# Designing an antibody against a plant lipid-transfer protein

The target is a non-specific lipid-transfer protein from a flowering plant.

Target sequence: MARSAALFAILFAFAWSAAPYAEGAITCGAVDSKIGPCVSYVMGKGPLPAGCCSGIRSLNSMAKSTPDRQQACNCLKSAAAKLPGLKVPLAAGLPGKCGVSLPYSISTSINCATVH

The binder is an antibody Fv, with heavy and light variable domains.

Starting design: VH: EVQLQESGPSLVKPSQTLSLTCSVTGDSSGFHVWSWIRKFPGNKLEYMGYIFSSGFKDYHPSLKSRISITRDTSKNQYYLQLNSVTTEDTATYYCARNRFDYWGQGTSVTVSS VL: DIVLTQSPATLSVTPGDSVSLSCRASQSVDDYLHWYQQKSHESPRLLIKYATELASGIPSRFSGSGSGTDFTLSINSVETEDFGMYFCQQDDEFPFTFGGGTKLEIK

The site includes a helical face bearing D32, V39, S40 and M43, the nearby loop residue K45, and a stretch from A79 to V88 that runs from a helix into a loop. Numbering is sequential along each chain. Binder residues are labelled heavy or light, and unlabelled residues belong to the target.

All structures here are computed, and their effects on binding are predicted rather than measured. Each variant is built on, and compared with, the best design so far, called the template.

## Heavy CDR1 and CDR2 at the helical face

We begin with F to L at heavy positions 31 and 52. Heavy F31 packs against D32, A79 and K82, with a backbone hydrogen bond to K82, while heavy F52 rests on V39 and L83. After these substitutions, the predicted affinity is much higher, and the variant becomes the template.

Heavy L31 keeps the bond to K82, adds a backbone bond to D32, and packs against D32 and V39. Heavy L52 covers V39 and S40, and heavy F56 shifts from V39 to S40 and K45. Branched side chains may fit this helix better than flat rings, although neither substitution can be credited alone.

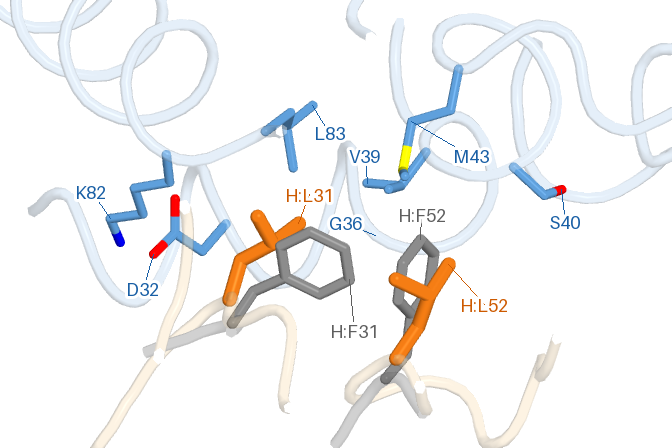
F to L at heavy positions 31 and 52 near D32, V39, S40 and K82, with the old binder laid onto the new pose, old side chains gray, new ones orange and target residues blue. Here and below, any dashes link polar atoms that lie close in one sampled model; a bond that most other predictions lack is treated as absent in the text.

The next variant pairs L to S at heavy position 52 with Y to N at light position 32. Heavy L52 lies on V39 and S40, and light Y32 grazes L86 and V88. The expectation is that the pair greatly weakens binding. Serine only brushes V39, and asparagine finds no stable contact. Both are smaller and more polar than their predecessors, so lost hydrophobic cover is a likely cause.

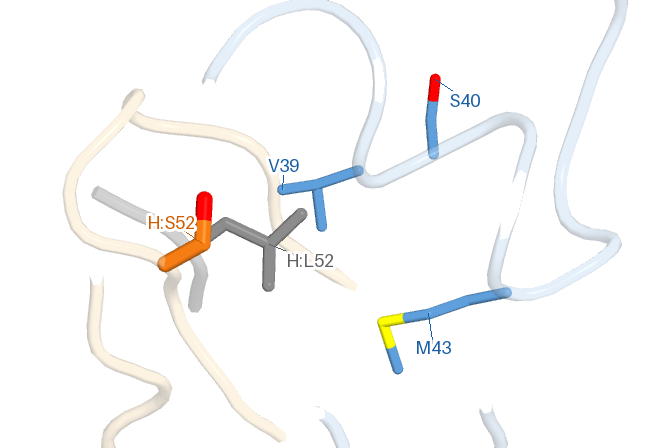
L to S at heavy position 52, with V39, S40 and M43.

## The contacts around K45

Light F94 packs against K45. Carrying F to Y at light position 94, the binder is predicted to bind worse than the template. Tyrosine still meets K45, and heavy R99 and light Y32 gain contacts, but heavy F56 leaves K45 and light F96 leaves G85. The added hydroxyl may unsettle the neighboring rings.

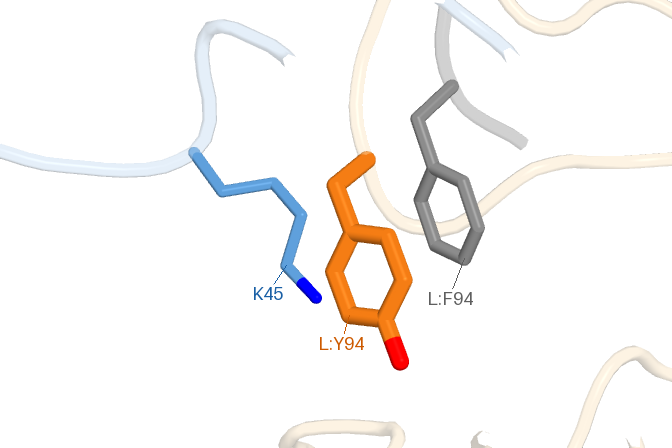
F to Y at light position 94, with K45.

Heavy D58 packs against K45 and forms a salt bridge with it. Relative to the template, D to E at heavy position 58 seems, in the model, to disfavor complex formation. The salt bridge survives, but light F94 loses its hold on K45. The charge is unchanged, so the extra methylene probably alters how the lysine sits between its partners.

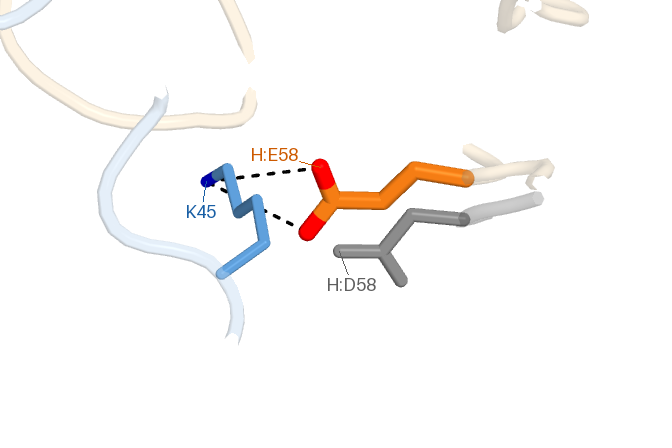
D to E at heavy position 58, with K45.

## The light chain and CDR3 loops along K82 to V88

Now take Y to V at light position 32 and E to D at light position 93. The tyrosine skims L86 and V88, and the glutamate hardly reaches K87. Predicted binding is about on par with that of the template, which stays in place. Valine makes no lasting contact, while aspartate forms a salt bridge with K87. A loss and a gain may cancel, or both may matter little.

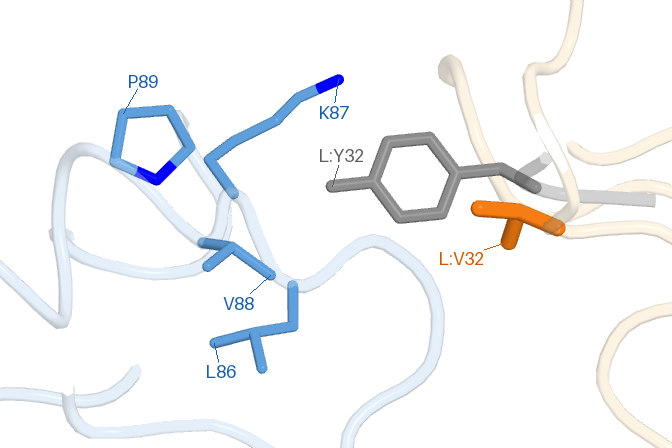
Y to V at light position 32, with L86, K87 and V88.

Heavy N98 packs against K82, and light D92 holds K87 through a salt bridge and a backbone hydrogen bond. If the binder takes on N to Y at heavy position 98 and D to Y at light position 92, its engagement is predicted to be severely impaired. No reliable pose emerges, so there are no new contacts to read. Crowding by the rings and loss of the negative charge facing K87 are both plausible causes.

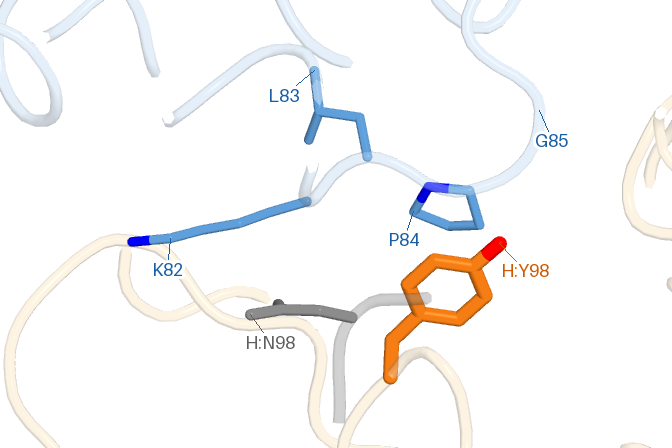
N to Y at heavy position 98, with K82, L83 and P84.

Next come W to Y at heavy position 34, which has no regular contact with the target, and Y to K at light position 32, at the edge of L86 and V88. After these substitutions, the computed affinity is lower. Both positions keep much the same relation to the target, though light D91 stops packing against G85. The contacts explain little. Replacing heavy W34 might disturb the domain's core, or the lysine might be unwelcome near K87.

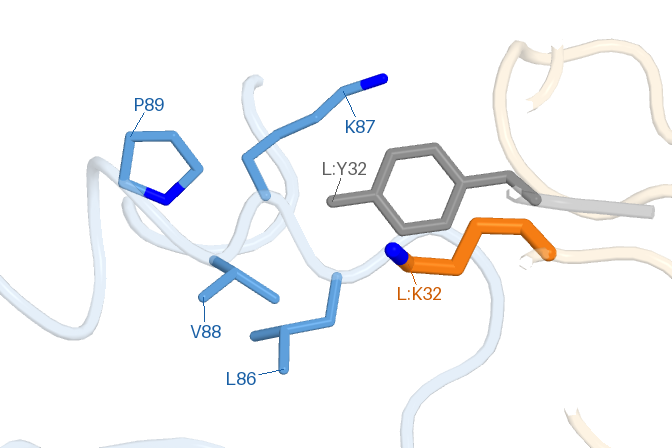
Y to K at light position 32, with L86, K87 and V88.

Heavy V33 and light F96 both press on P84, and the phenylalanine also covers G85. The prediction is that V to K at heavy position 33, together with F to L at light position 96, sharply weakens binding. The model cannot place this variant with confidence. A charge beside the nonpolar proline ring could be costly to bury, and leucine may cover the loop less fully.

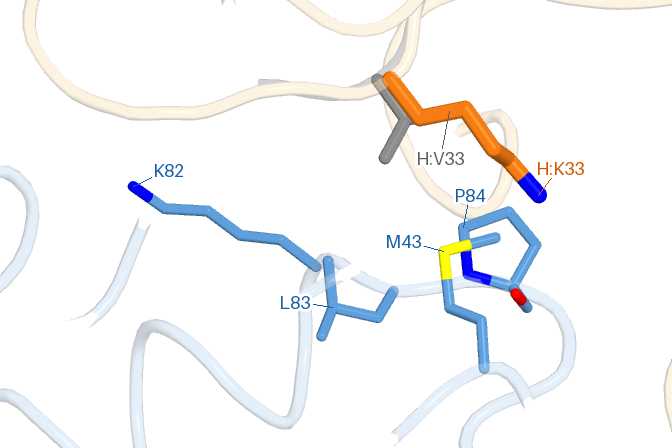
V to K at heavy position 33 near M43, L83 and P84, with the variant laid onto the earlier design's pose.

## Heavy CDR2 beside S40 and K45

This variant combines F to L at heavy position 56, where the ring lies against S40 and K45, with E to D at light position 93, in marginal contact with K87. Carrying both, the binder is expected to bind worse than the template. Leucine trades K45 for V39 and keeps S40. This time the aspartate only grazes K87, so its earlier salt bridge is not dependable. Which substitution causes the decline is unresolved.

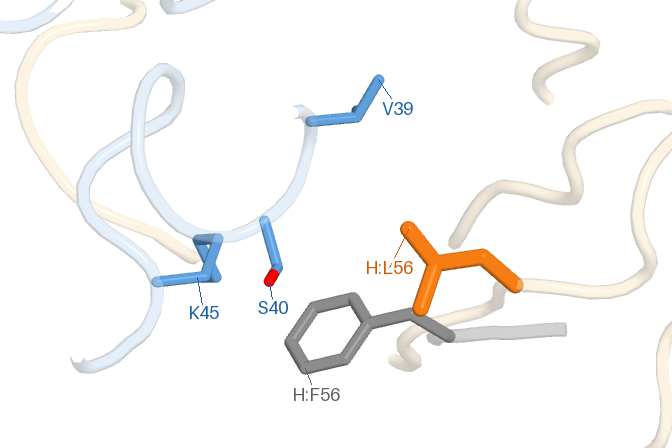
F to L at heavy position 56, with V39, S40 and K45.

We return to the salt bridge between heavy D58 and K45. Relative to the template, D to Q at heavy position 58 is predicted to disfavor complex formation strongly. Glutamine packs against K45 but, being neutral, cannot form the bridge. It is about the size of glutamate, which costs less, suggesting that the charge itself matters.

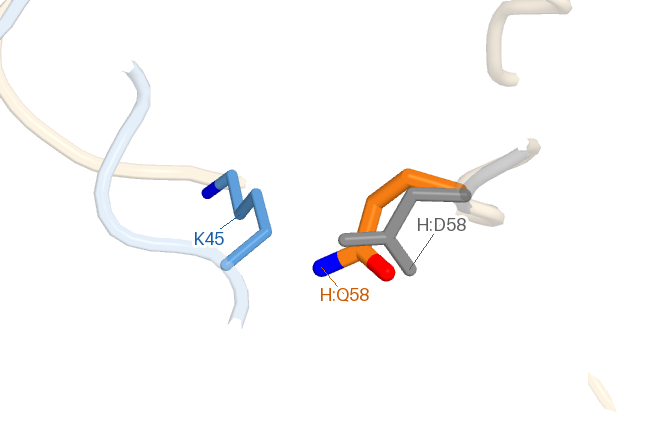
D to Q at heavy position 58 beside K45, with the old binder laid onto the new pose.

Another variant replaces the same partner of K45, by D to K at heavy position 58. Modelled binding is far worse than that of the template. The new lysine has no steady contact with the target, and heavy F56 also loses K45. Like charges probably repel. Together, these substitutions point to a need for a short, acidic side chain.

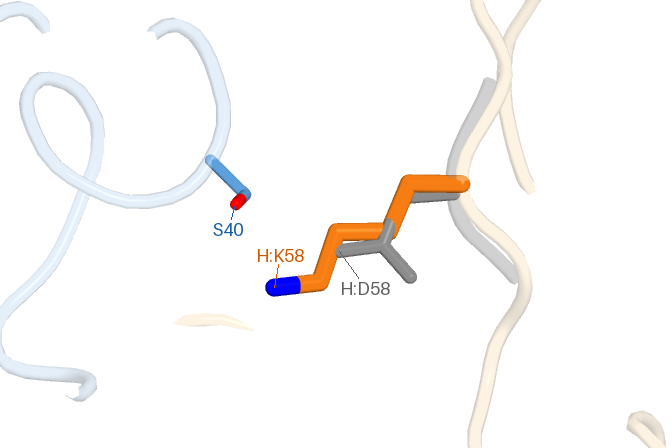
D to K at heavy position 58 near S40, with the old binder laid onto the new pose.

## Heavy CDR2 and CDR3 together

Heavy F56 covers S40 and K45, while heavy R99 hydrogen bonds to the backbones of K82 and L83. With F to W at heavy position 56 and R to K at heavy position 99, engagement is predicted to be impaired. Tryptophan retains only S40. Lysine lies along A81 to P84 without those hydrogen bonds, and light Y32 gains packing on L86. Arginine's guanidinium group may suit the exposed backbone better, but the larger ring could also be responsible.

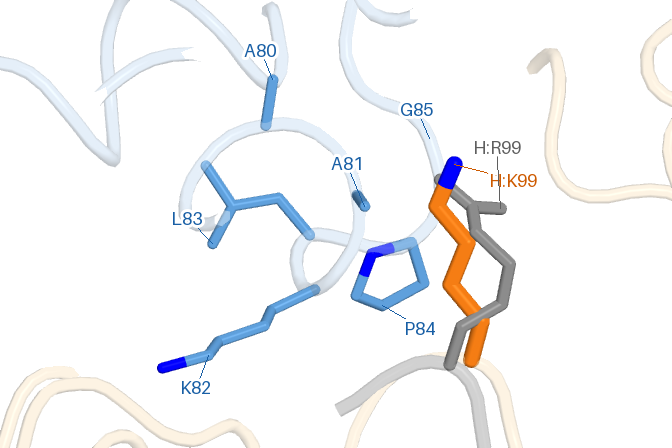
R to K at heavy position 99, with A81, K82, L83 and P84.

Heavy Y50 rests on M43, and heavy N98 on K82. After Y to I at heavy position 50 and N to V at heavy position 98, the predicted affinity is much lower. Isoleucine scarcely reaches M43, and valine meets P84 instead of K82. Heavy L31 picks up L83 and light F94 picks up M43, but light D91 and light F96 lose contacts with G85. The branched replacements may change how the whole target loop sits.

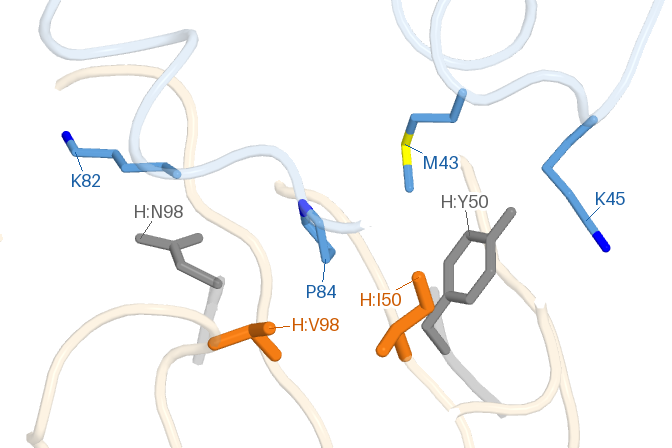
Y to I at heavy position 50 and N to V at heavy position 98, with M43, K82 and P84.

## Position 50 in each chain

Light Y50 sits at the rim, just brushing T108. The model suggests that Y to L at light position 50 strengthens binding, and this variant becomes the template. Leucine has no steady contact with the target. Light Y32 gains packing on L86, while light D91 loses its packing and a hydrogen bond at G85. The contacts give no clear explanation, though removing a ring may let light Y32 settle against the loop.

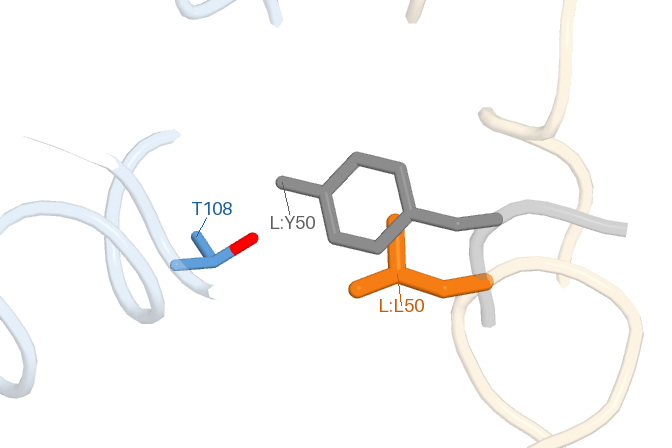
Y to L at light position 50, with T108.

In this template, heavy Y50 packs against M43, and heavy L52 spans V39, S40 and M43. Carrying Y to W at heavy position 50 and L to Y at heavy position 52, the binder is predicted to bind far worse. Tryptophan keeps M43, but tyrosine retains only V39, which heavy L31 now loses. The enlarged side chains probably crowd the helical face.

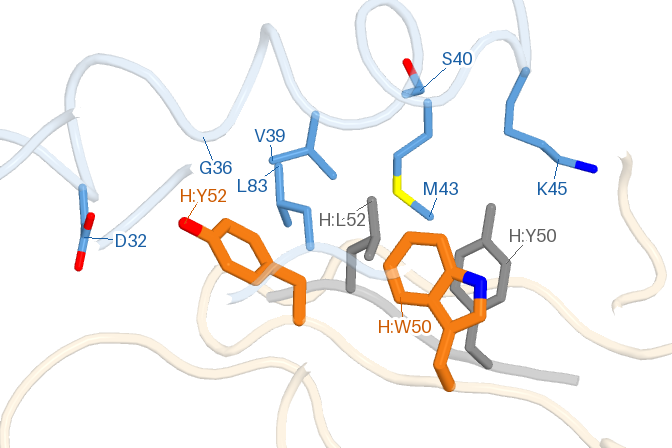
Y to W at heavy position 50 and L to Y at heavy position 52, with V39, S40 and M43.

## The target's loop and the neighboring helix

Light Y32 now packs against G85 and L86 and hydrogen bonds to the L86 backbone, while light E93 only skims K87. Relative to the template, Y to F at light position 32 with E to R at light position 93 is predicted to disfavor complex formation greatly. Phenylalanine loses the bond and merely grazes L86 and V88. Arginine stays at the edge of K87, and heavy R99 gains a bond to the A81 backbone. The missing hydroxyl could matter, but valine was tolerated in an earlier pairing, so repulsion between arginine and K87 is also a candidate.

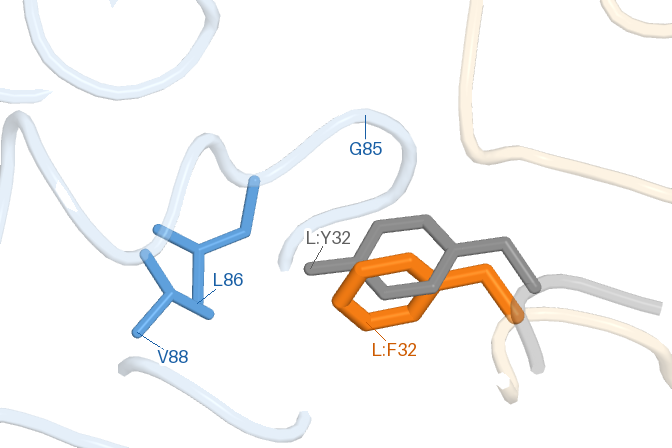
Y to F at light position 32, with G85, L86 and V88.

Heavy R99 packs along L83 and P84 and hydrogen bonds to the L83 backbone. Computed binding after R to F at heavy position 99 is far worse than that of the template. No trustworthy pose is found. A rigid ring cannot donate hydrogen bonds or bend along the loop as arginine can, which may explain the loss.

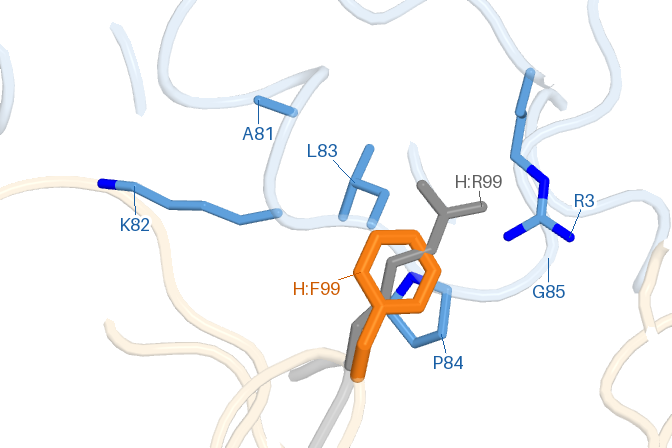
R to F at heavy position 99, with A81, K82, L83 and P84.

Now consider F to L at heavy positions 56 and 100. Heavy F56 lies on S40 and K45, while heavy F100 has no steady contact in this template. If the binder takes on both, its engagement is predicted to be enhanced, and the variant becomes the template.

Heavy L56 packs against V39 and S40, contacts that heavy L52 gives up. Heavy L31 extends to A79 and L83, light F94 leaves K45, and heavy L100 stays clear of the target. Leucine at heavy position 56 also appeared in a less favorable variant, so any benefit may depend on heavy L100 or the surrounding residues.

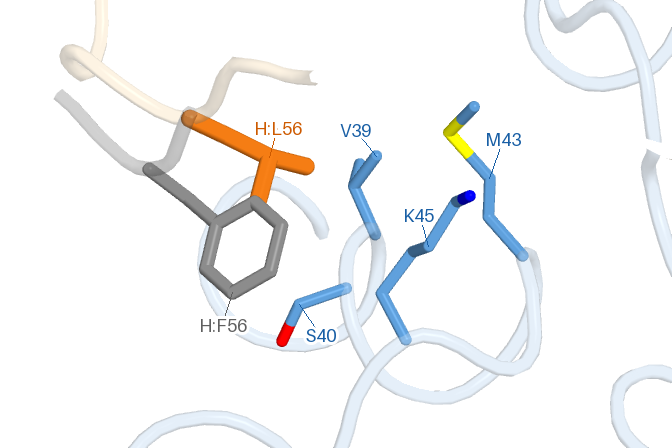
F to L at heavy position 56, with V39, S40, M43 and K45.

## What the target asks of a binder

The best design overall carries leucine at heavy positions 31, 52, 56 and 100 and at light position 50. Its interface is modelled with confidence, and it is predicted to bind far better than the starting design.

Final design: VH: EVQLQESGPSLVKPSQTLSLTCSVTGDSSGLHVWSWIRKFPGNKLEYMGYILSSGLKDYHPSLKSRISITRDTSKNQYYLQLNSVTTEDTATYYCARNRLDYWGQGTSVTVSS VL: DIVLTQSPATLSVTPGDSVSLSCRASQSVDDYLHWYQQKSHESPRLLIKLATELASGIPSRFSGSGSGTDFTLSINSVETEDFGMYFCQQDDEFPFTFGGGTKLEIK

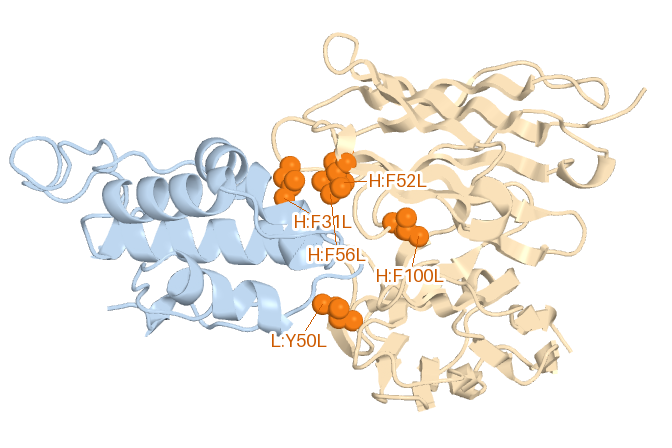
The whole final complex, with the target pale blue, the binder pale orange and side chains that differ from the start as orange spheres.

On the helical face, the predictions favor medium-sized hydrophobic side chains. Heavy L31 spans D32, V39, A79 and L83, heavy L56 covers V39 and S40, and heavy Y50 rests on M43. Leucine is also favored at heavy positions 52 and 100 and light position 50, although these make no steady contact in the final pose. K45 calls for a short acid, heavy D58.

Along the loop, the favored design keeps heavy N98 against K82, flexible heavy R99 along K82 to P84, and nonpolar heavy V33 and light F96 on P84. Light D91 and light Y32 hydrogen bond to the backbone at G85 and L86, and acidic light D92 and light E93 face K87.

Single substitutions argue against a longer, neutral or positive residue at heavy position 58, phenylalanine at heavy position 99, and tyrosine at light position 94. Less directly, paired substitutions suggest avoiding extra bulk in heavy CDR2, replacement of heavy N98, and positive charge beside P84 or K87.